Mutations at the interface between an antibody Fv and RaiA

The target is the bacterial ribosome-associated translation inhibitor RaiA: MEIKIHSAVSINKGFEEYIKDKFDRLKKFLFDEGGAEFHIKKEGSVYISEIKIHSKSHNIFIKEEDNDINKSVEKLFDRAKEQTRKMHDKVVARNKI

The starting binder is an antibody Fv: VH: EVQLQQSGVELVRAGSSVKMSCKASGYTFTDYRMNWVKQRPGQGLEWIGYNRPFLGDTTYNEKFKGKTTLTVDKSSNTAYMQLRSLTSEDSAVYFCARIAIGYDGIRLDYWGQGTTLTVSS VL: DIQMTQIPSSLSASLGDRVSISCRASQDIEKNLNWYQQKPDGTIKLLIYFASNLYSGVPSRFSGSGSGTDYSLTISNLEQEDIATYFCQQVEDTPYTFGGGTKLEIK

The two are predicted to dock like this:
């Protein structure tokens, strides 16, 4: 399971490592299937970040923004973590029978 | 306040092993990687490797892969480094340091005070 | 492995001087270069990251510059507290190698 990174701002290994590290933290709640796409762009003074996570069971789409690129991405992955954890818990509960 | 408190001075015999600790406070332990660095007396710094506490994995400098084992205990916010088959070449000061990652790259933003290891015959 | 060559290995200067320390990488590291200060008591602190970003709480007399393979740390208005050994580190690719260090002394 890998994340595809689409960036309209300058990108280097440090930024890629940052995004991949954030996504790796979500993988614990994904059943090792599906994929993800990350987008980042700047509009005026605002950095807009988006993630789309798709699997057999569920699709998650989250969009965040902040004047600070690190905060935009952090908020995005905080929400993604919460939603992937909720989805994971629902799937686990359905399979207990 | 971020703090990394390392274990005390170690004096050990050649051929044995030692395990030193790095206790983190003032931040969420699992949000950052924990890095280890070696400094021999009067010499520069050598990068050993890091743990990712949240994921439970480790990345090693190949030079140290057979010598060291890096572990974490999330319940006590503590990172450990074990050195095995000790020789005089292992006598050094060892630092833990937190890795921060962001848009502007990777850096070791907080360092422990160092643990001095002396290996005797 | 990316090799880091740091010069000079030692440096002696007077209070108020402006000094520069050079760090060269064996390949392009795309500004993934940090600078650290090690005080005589052995404590280490981050000064500069991503070649030129001043870390929080670091005096503005410290500055970093460079790109590609060539980087420098500049200390303006040298003060007594700047007696230390300075290290660069590349974080482009593991192992995250350090320069050999520059020991700064004040006359």
């Amino acid at each position: 399971m890998e994340i595809k990174i689409h960036s309209a701002v300058s990108i280097n290994k440090g930024f890629e490592e940052y995004i991949k590290d954030k996504f790796d933290r979500l993988k614990k709640f994904l059943f090792d299937e599906g994929g993800a796409e990350f987008h980042i762009k700047k509009e005026g003074s605002v950095y807009i970040s988006e993630i789309k996570i798709h699997s057999k069971s569920h699709n998650i789409f989250i969009k965040e923004e902040d004047n600070d690129i690190n905060k935009s991405v952090e908020k995005l992955f905080d929400r993604a973590k919460e939603q992937t954890r909720k989805m994971h818990d629902k799937v686990v509960a359905r399979n207990k029978i | 306040e971020v703090q990394l408190q390392q274990s005390g001075v170690e004096l050990v015999r050649a051929g044995s092993s030692v395990k030193m600790s790095c206790k983190a406070s003032g931040y969420t332990f699992t949000d950052y990687r924990m890095n280890w660095v070696k400094q021999r007396p009067g010499q520069g710094l050598e990068w050993i490797g890091y743990n990712r506490p949240f994921l439970g994995d480790t990345t090693y400098n190949e030079k140290f892969k057979g010598k060291t084992t890096l572990t974490v205990d999330k319940s006590s916010n503590t990172a450990y480094m074990q050195l095995r088959s000790l020789t005089s070449e292992d006598s050094a000061v060892y630092f833990c340091a937190r890795i921060a990652i962001g848009y502007d790259g990777i850096r070791l933003d907080y360092w422990g005070q160092g643990t001095t290891l002396t290996v005797s015959s | 492995d990316i090799q880091m060559t740091q010069i000079p290995s030692s440096l002696s200067a007077s209070l108020g001087d402006r000094v520069s320390i050079s760090c060269r990488a064996s390949q392009d590291i795309e500004k993934n270069l940090n600078w650290y200060q090690q005080k005589p008591d052995g404590t280490i602190k981050l000064l500069i990251y991503f070649a030129s970003n001043l870390y929080s709480g670091v005096p503005s007399r410290f500055s970093g510059s460079g790109s590609g393979t060539d980087y420098s740390l500049t200390i303006s208005n040298l003060e007594q507290e700047d007696i230390a050994t300075y290290f660069c580190q590349q974080v482009e690719d593991t192992p995250y190698t350090f320069g050999g260090g520059t020991k700064l002394e004040i006359k």

The site is largely helical, running from K13 to about R25 and taking in I69, N70 and the loop residues S10 and N12. Target residues carry no prefix, while H: and L: mark the binder's heavy and light chains, each numbered sequentially. At the start, H:R33 and H:R52 form salt bridges with an acidic patch of E17, D21 and D24, H:D31 pairs with R25, and H:Y103 rests against F15 and I69. All structures and outcomes here come from computation, not from experiment.

Round 1 makes the mutation L:F50E in CDR-L2, where the phenylalanine lies against N12. The change is predicted to boost binding, and the variant becomes the current lead. The glutamate hydrogen-bonds to N12, whose amide probably suits a polar partner better than a ring. CDR-H3 also adjusts: H:I101 reaches D21, and the backbones of H:G102 and H:Y103 hydrogen-bond to F15 and N12, respectively. H:D31 loses its backbone bond to R25.

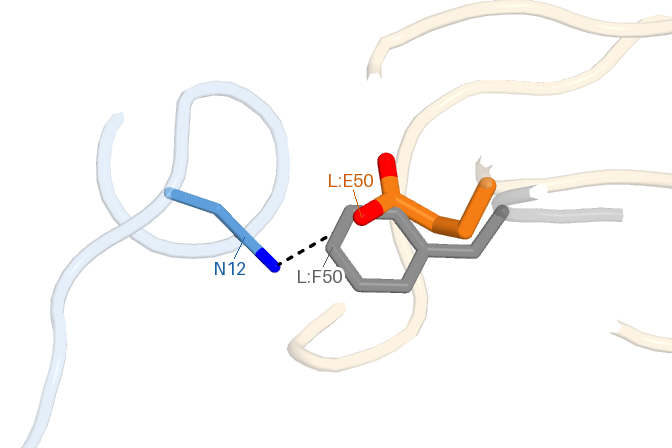
L:F50E beside N12, with the old side chain gray, the new one orange and the target blue, as in all close-ups. Here and below, any dashes link polar atoms that lie close in one sampled model; the text counts only contacts that most of the models share.

Round 2 combines H:T30V and H:D104T. The threonine in CDR-H1 bonds to R25 through its backbone, and the aspartate in CDR-H3 has no steady partner. The pair is predicted to be harmless but offers no gain, so the lead stands. Valine keeps the backbone bond, which should depend little on the side chain, and H:T104 only grazes N12.

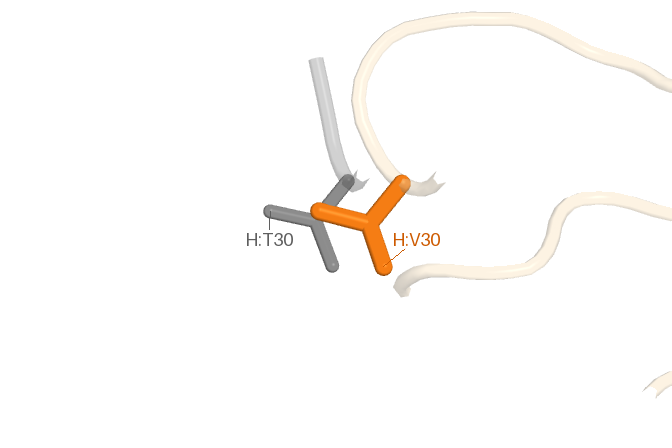
H:T30V, with no target residue near enough to be drawn.

In round 3, H:G105S adds a side chain to a CDR-H3 glycine that just brushes G14. The variant ranks far lower and is dropped. It cannot be placed reliably on the target, so the cause is uncertain, but the loop may need glycine's small size or backbone freedom here.

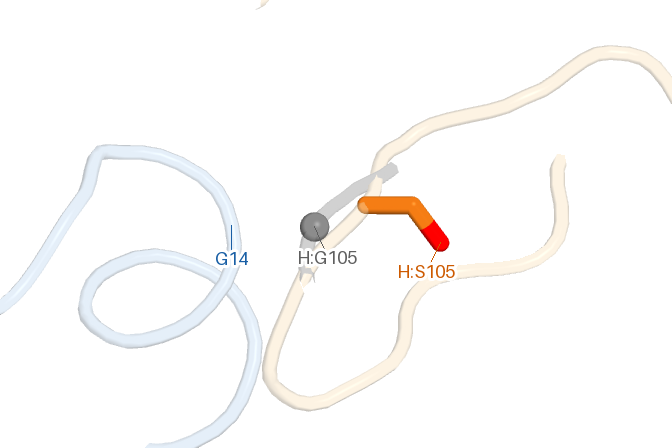
H:G105S next to G14.

Round 4 pairs H:D31T with H:R52G, replacing the aspartate that faces R25 and the CDR-H2 arginine that bridges to D21 and D24. By the model, this design is much less likely to bind, and it is set aside. No dependable binding geometry emerges. Lost charge pairing is a plausible cause, although the blame cannot be divided between the mutations.

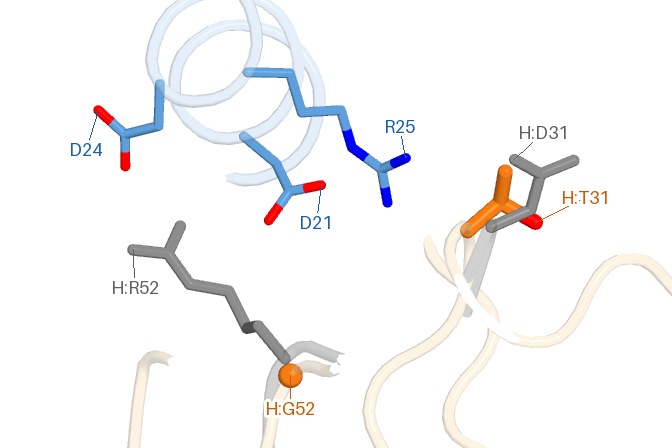
H:D31T and H:R52G laid onto the lead's pose, with D21, D24 and R25.

Round 5 introduces H:D104N and H:I106Q. The aspartate has no lasting contact, whereas the isoleucine sits against K13, G14 and E17. Together they are predicted to be very harmful, and neither is kept. H:N104 skims N12 and L:E50 gains packing there, but H:Q106 retains only G14. Poorer coverage of the helix by the polar glutamine may be responsible, though the removal of a negative charge could also matter.

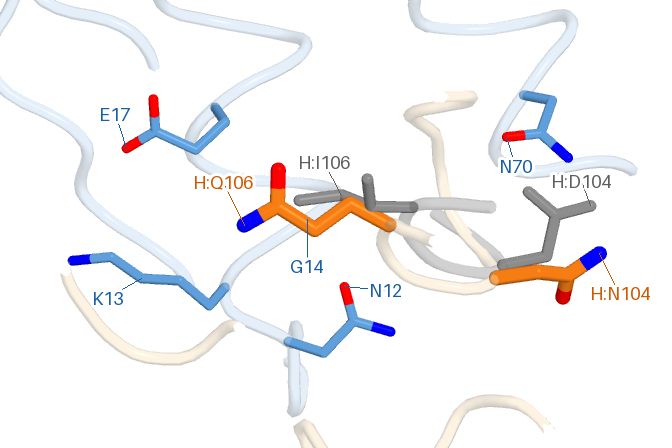
H:I106Q and H:D104N among N12, K13, G14, E17 and N70.

Round 6 tests H:R52E with H:Y103F. The arginine pairs with D21 and D24, while the tyrosine contacts F15 and I69 and bonds to N12 through its backbone. Predicted binding diminishes sharply, leaving the lead unchanged. The model finds no convincing arrangement for the complex. A glutamate would be expected to repel the acidic patch, but the effect of removing the tyrosine hydroxyl is not isolated.

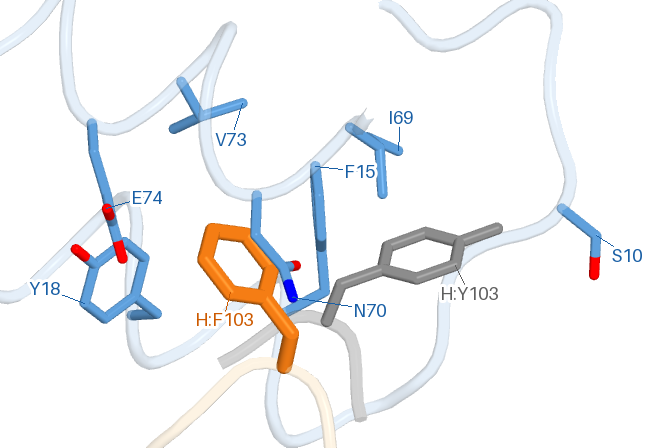
H:Y103F amid target residues including S10, F15, I69 and N70.

In round 7, H:D31Y alone replaces the salt-bridge partner of R25. It ranks far below the lead and is discarded. With no trustworthy structure, the reason must be inferred: tyrosine lacks the charge that complements R25, as did threonine in round 4, and its bulk may be hard to accommodate.

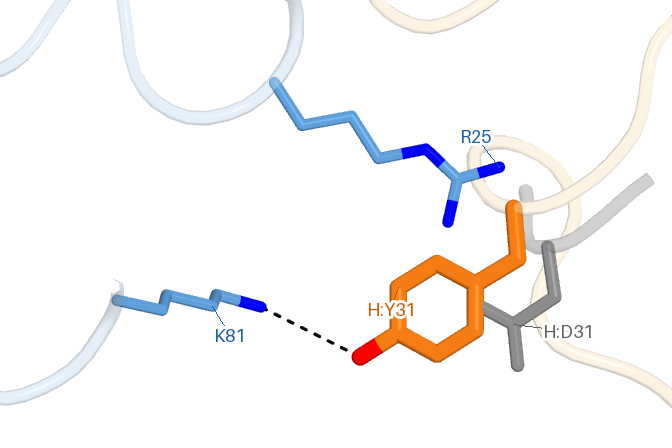
H:D31Y with R25 and K81.

Round 8 makes H:F54M in CDR-H2, where the ring lies along R25 and K28. The ranking is about the same, and the lead keeps its phenylalanine. Methionine contacts only R25, which suggests that neither the aromatic ring nor the K28 contact is essential.

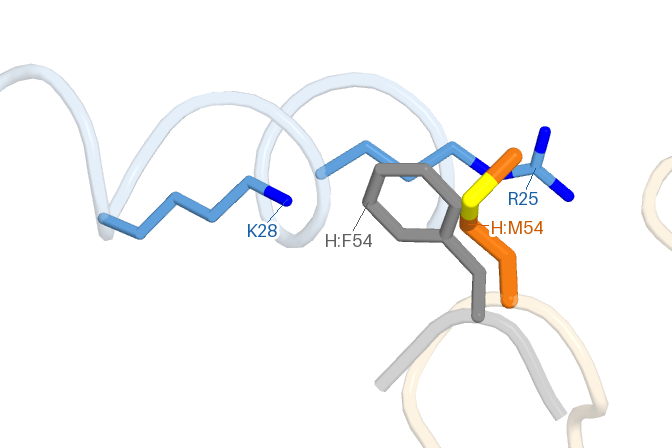
H:F54M near R25 and K28.

Round 9 alters neighbours in CDR-H3 with H:G105L and H:I106P. The glycine lightly touches G14, and the isoleucine covers K13, G14 and E17. The combination is predicted to diminish binding greatly and is not carried forward. Its contacts cannot be assigned with confidence. Leucine may crowd a position where even serine fared badly, and proline may distort the loop.

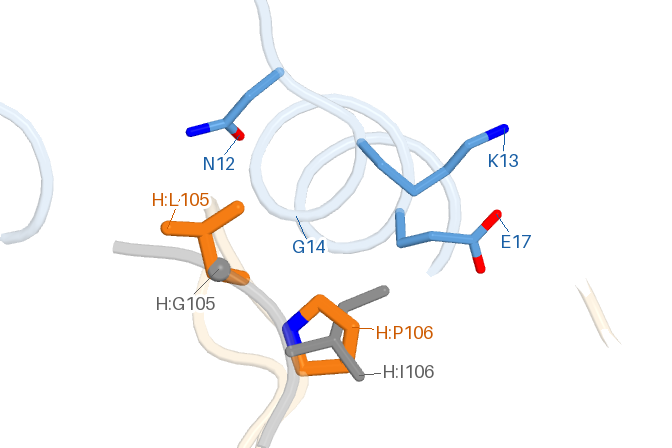
H:I106P and H:G105L laid onto the lead's pose, with N12, K13, G14 and E17.

Round 10 joins H:R52N, at the partner of D21 and D24, to H:F54H, at the ring against R25 and K28. The model rates this variant far less likely to bind, so the lead holds. No reliable complex is obtained. Every variant lacking H:R52 has fared badly, consistent with a need for its positive charge, although each carries a second mutation.

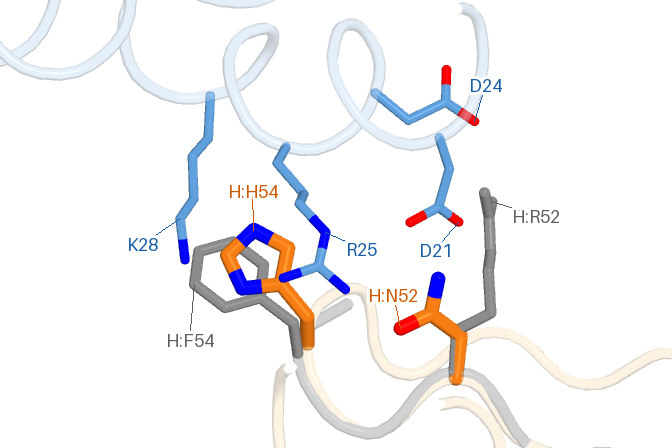
H:F54H and H:R52N laid onto the lead's pose, with D21, D24, R25 and K28.

In round 11, H:G102A changes the glycine whose backbone hydrogen-bonds to that of F15. The mutation is predicted to be harmful and is rejected. Alanine makes only glancing contact with G14 and F15, and H:I101 loses its packing against D21. The added methyl group probably keeps the loop from approaching closely enough for the backbone bond.

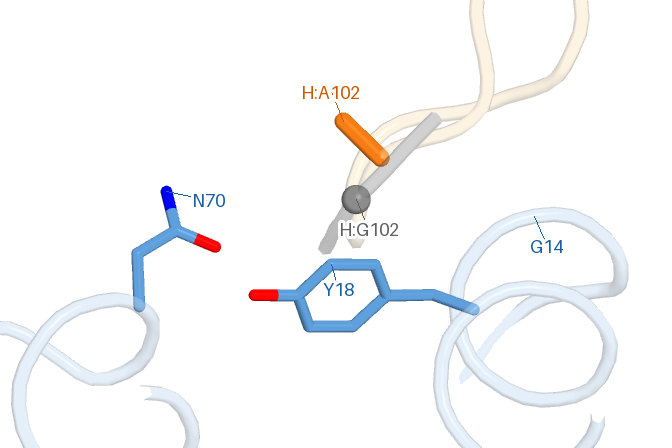
H:G102A with G14, Y18 and N70.

Round 12 tries H:L55Y, at a CDR-H2 leucine nestled against D24 and R25. This design ranks much lower, and leucine stays. The model cannot settle on a placement, so no contacts explain the result; the larger ring may simply not fit.

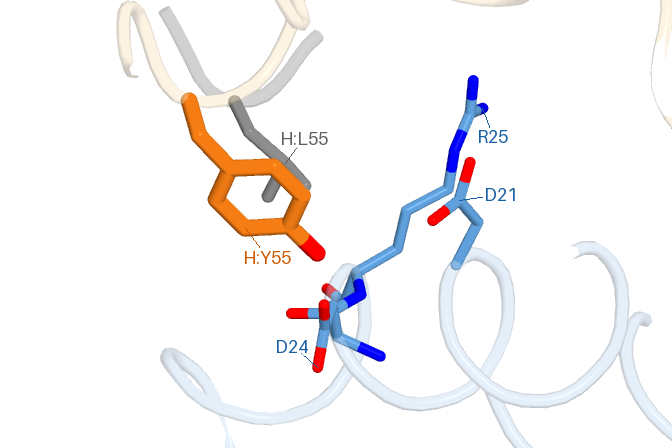
H:L55Y beside D21, D24 and R25.

Round 13 makes H:D104E, lengthening the aspartate that lacks a steady contact. It is predicted to be helpful and gives a new current lead. H:E104 hydrogen-bonds to N70, and L:E50 adds packing against N12. The extra methylene seems to supply reach that the shorter aspartate, threonine and asparagine lack.

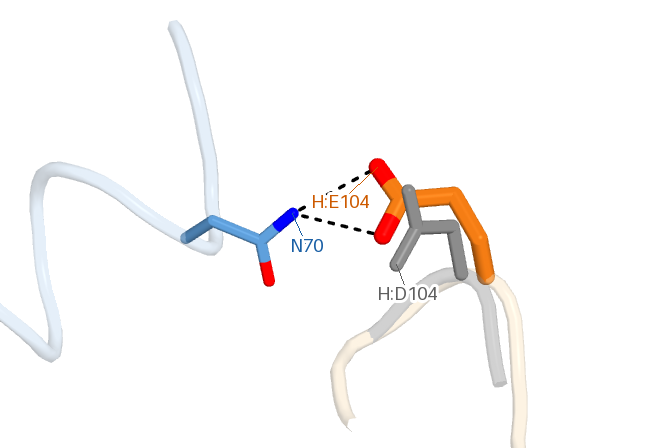
H:D104E with N70.

Round 14 combines H:F54M with H:I101L. In this lead, the phenylalanine touches R25, and the isoleucine touches E17 and Y18 but no longer D21. The variant ranks higher, and both mutations pass into the current lead. Methionine maintains the R25 contact, while leucine spans E17, Y18 and D21. Since H:F54M made little difference in round 8, leucine is the likelier contributor, though it is not tested alone.

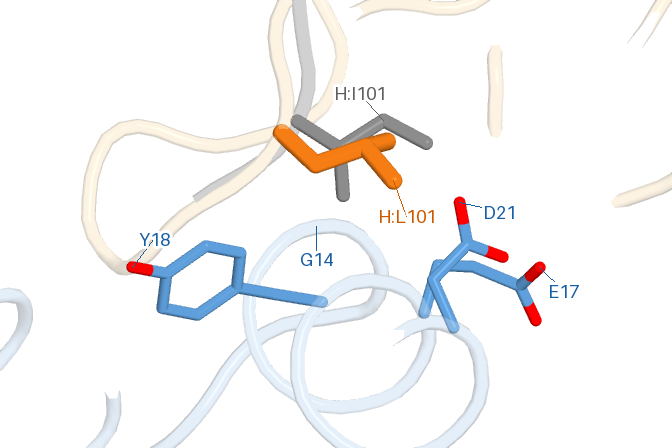
H:I101L among G14, E17, Y18 and D21.

In round 15, H:L101V shortens the leucine lying across E17, Y18 and D21. The mutation is predicted to diminish binding and is not adopted. Valine keeps E17 and Y18 but loses D21, supporting the idea that reach along this helix matters.

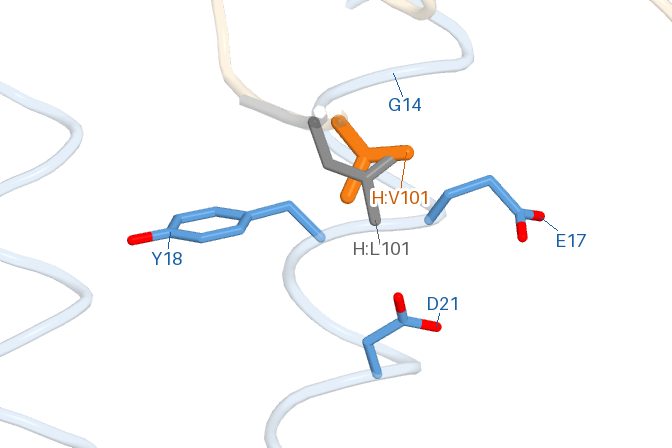
H:L101V among G14, E17, Y18 and D21.

The best design overall is that of round 14, carrying L:F50E, H:F54M, H:I101L and H:D104E. It ranks far above the start, and its interface is modelled with confidence.

Its sequence is: VH: EVQLQQSGVELVRAGSSVKMSCKASGYTFTDYRMNWVKQRPGQGLEWIGYNRPMLGDTTYNEKFKGKTTLTVDKSSNTAYMQLRSLTSEDSAVYFCARIALGYEGIRLDYWGQGTTLTVSS VL: DIQMTQIPSSLSASLGDRVSISCRASQDIEKNLNWYQQKPDGTIKLLIYEASNLYSGVPSRFSGSGSGTDYSLTISNLEQEDIATYFCQQVEDTPYTFGGGTKLEIK

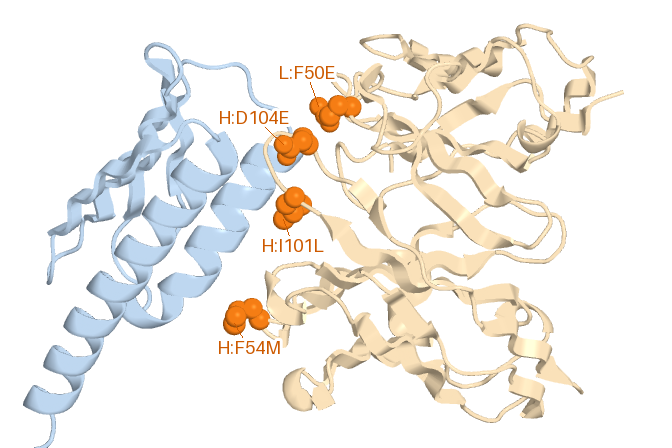
The whole final complex, with the target pale blue, the binder pale orange and side chains that differ from the start as orange spheres.

Against this site, the predictions favor complementary charges: arginines at H:33 and H:52 facing E17, D21 and D24, and aspartate at H:31 facing R25. Packing comes from leucines at H:55 and H:101, isoleucine at H:106, methionine or phenylalanine at H:54, and H:Y103, which lies against F15 and I69 and hydrogen-bonds to the S10 backbone. The target's asparagines appear to prefer hydrogen-bonding partners long enough to reach them, here glutamates at L:50 for N12 and H:104 for N70. The predictions argue against removing or reversing the paired charges, putting a bulky ring at H:55, shortening H:101, or adding side chains to H:G102 and H:G105, where the loop runs close to G14 and F15.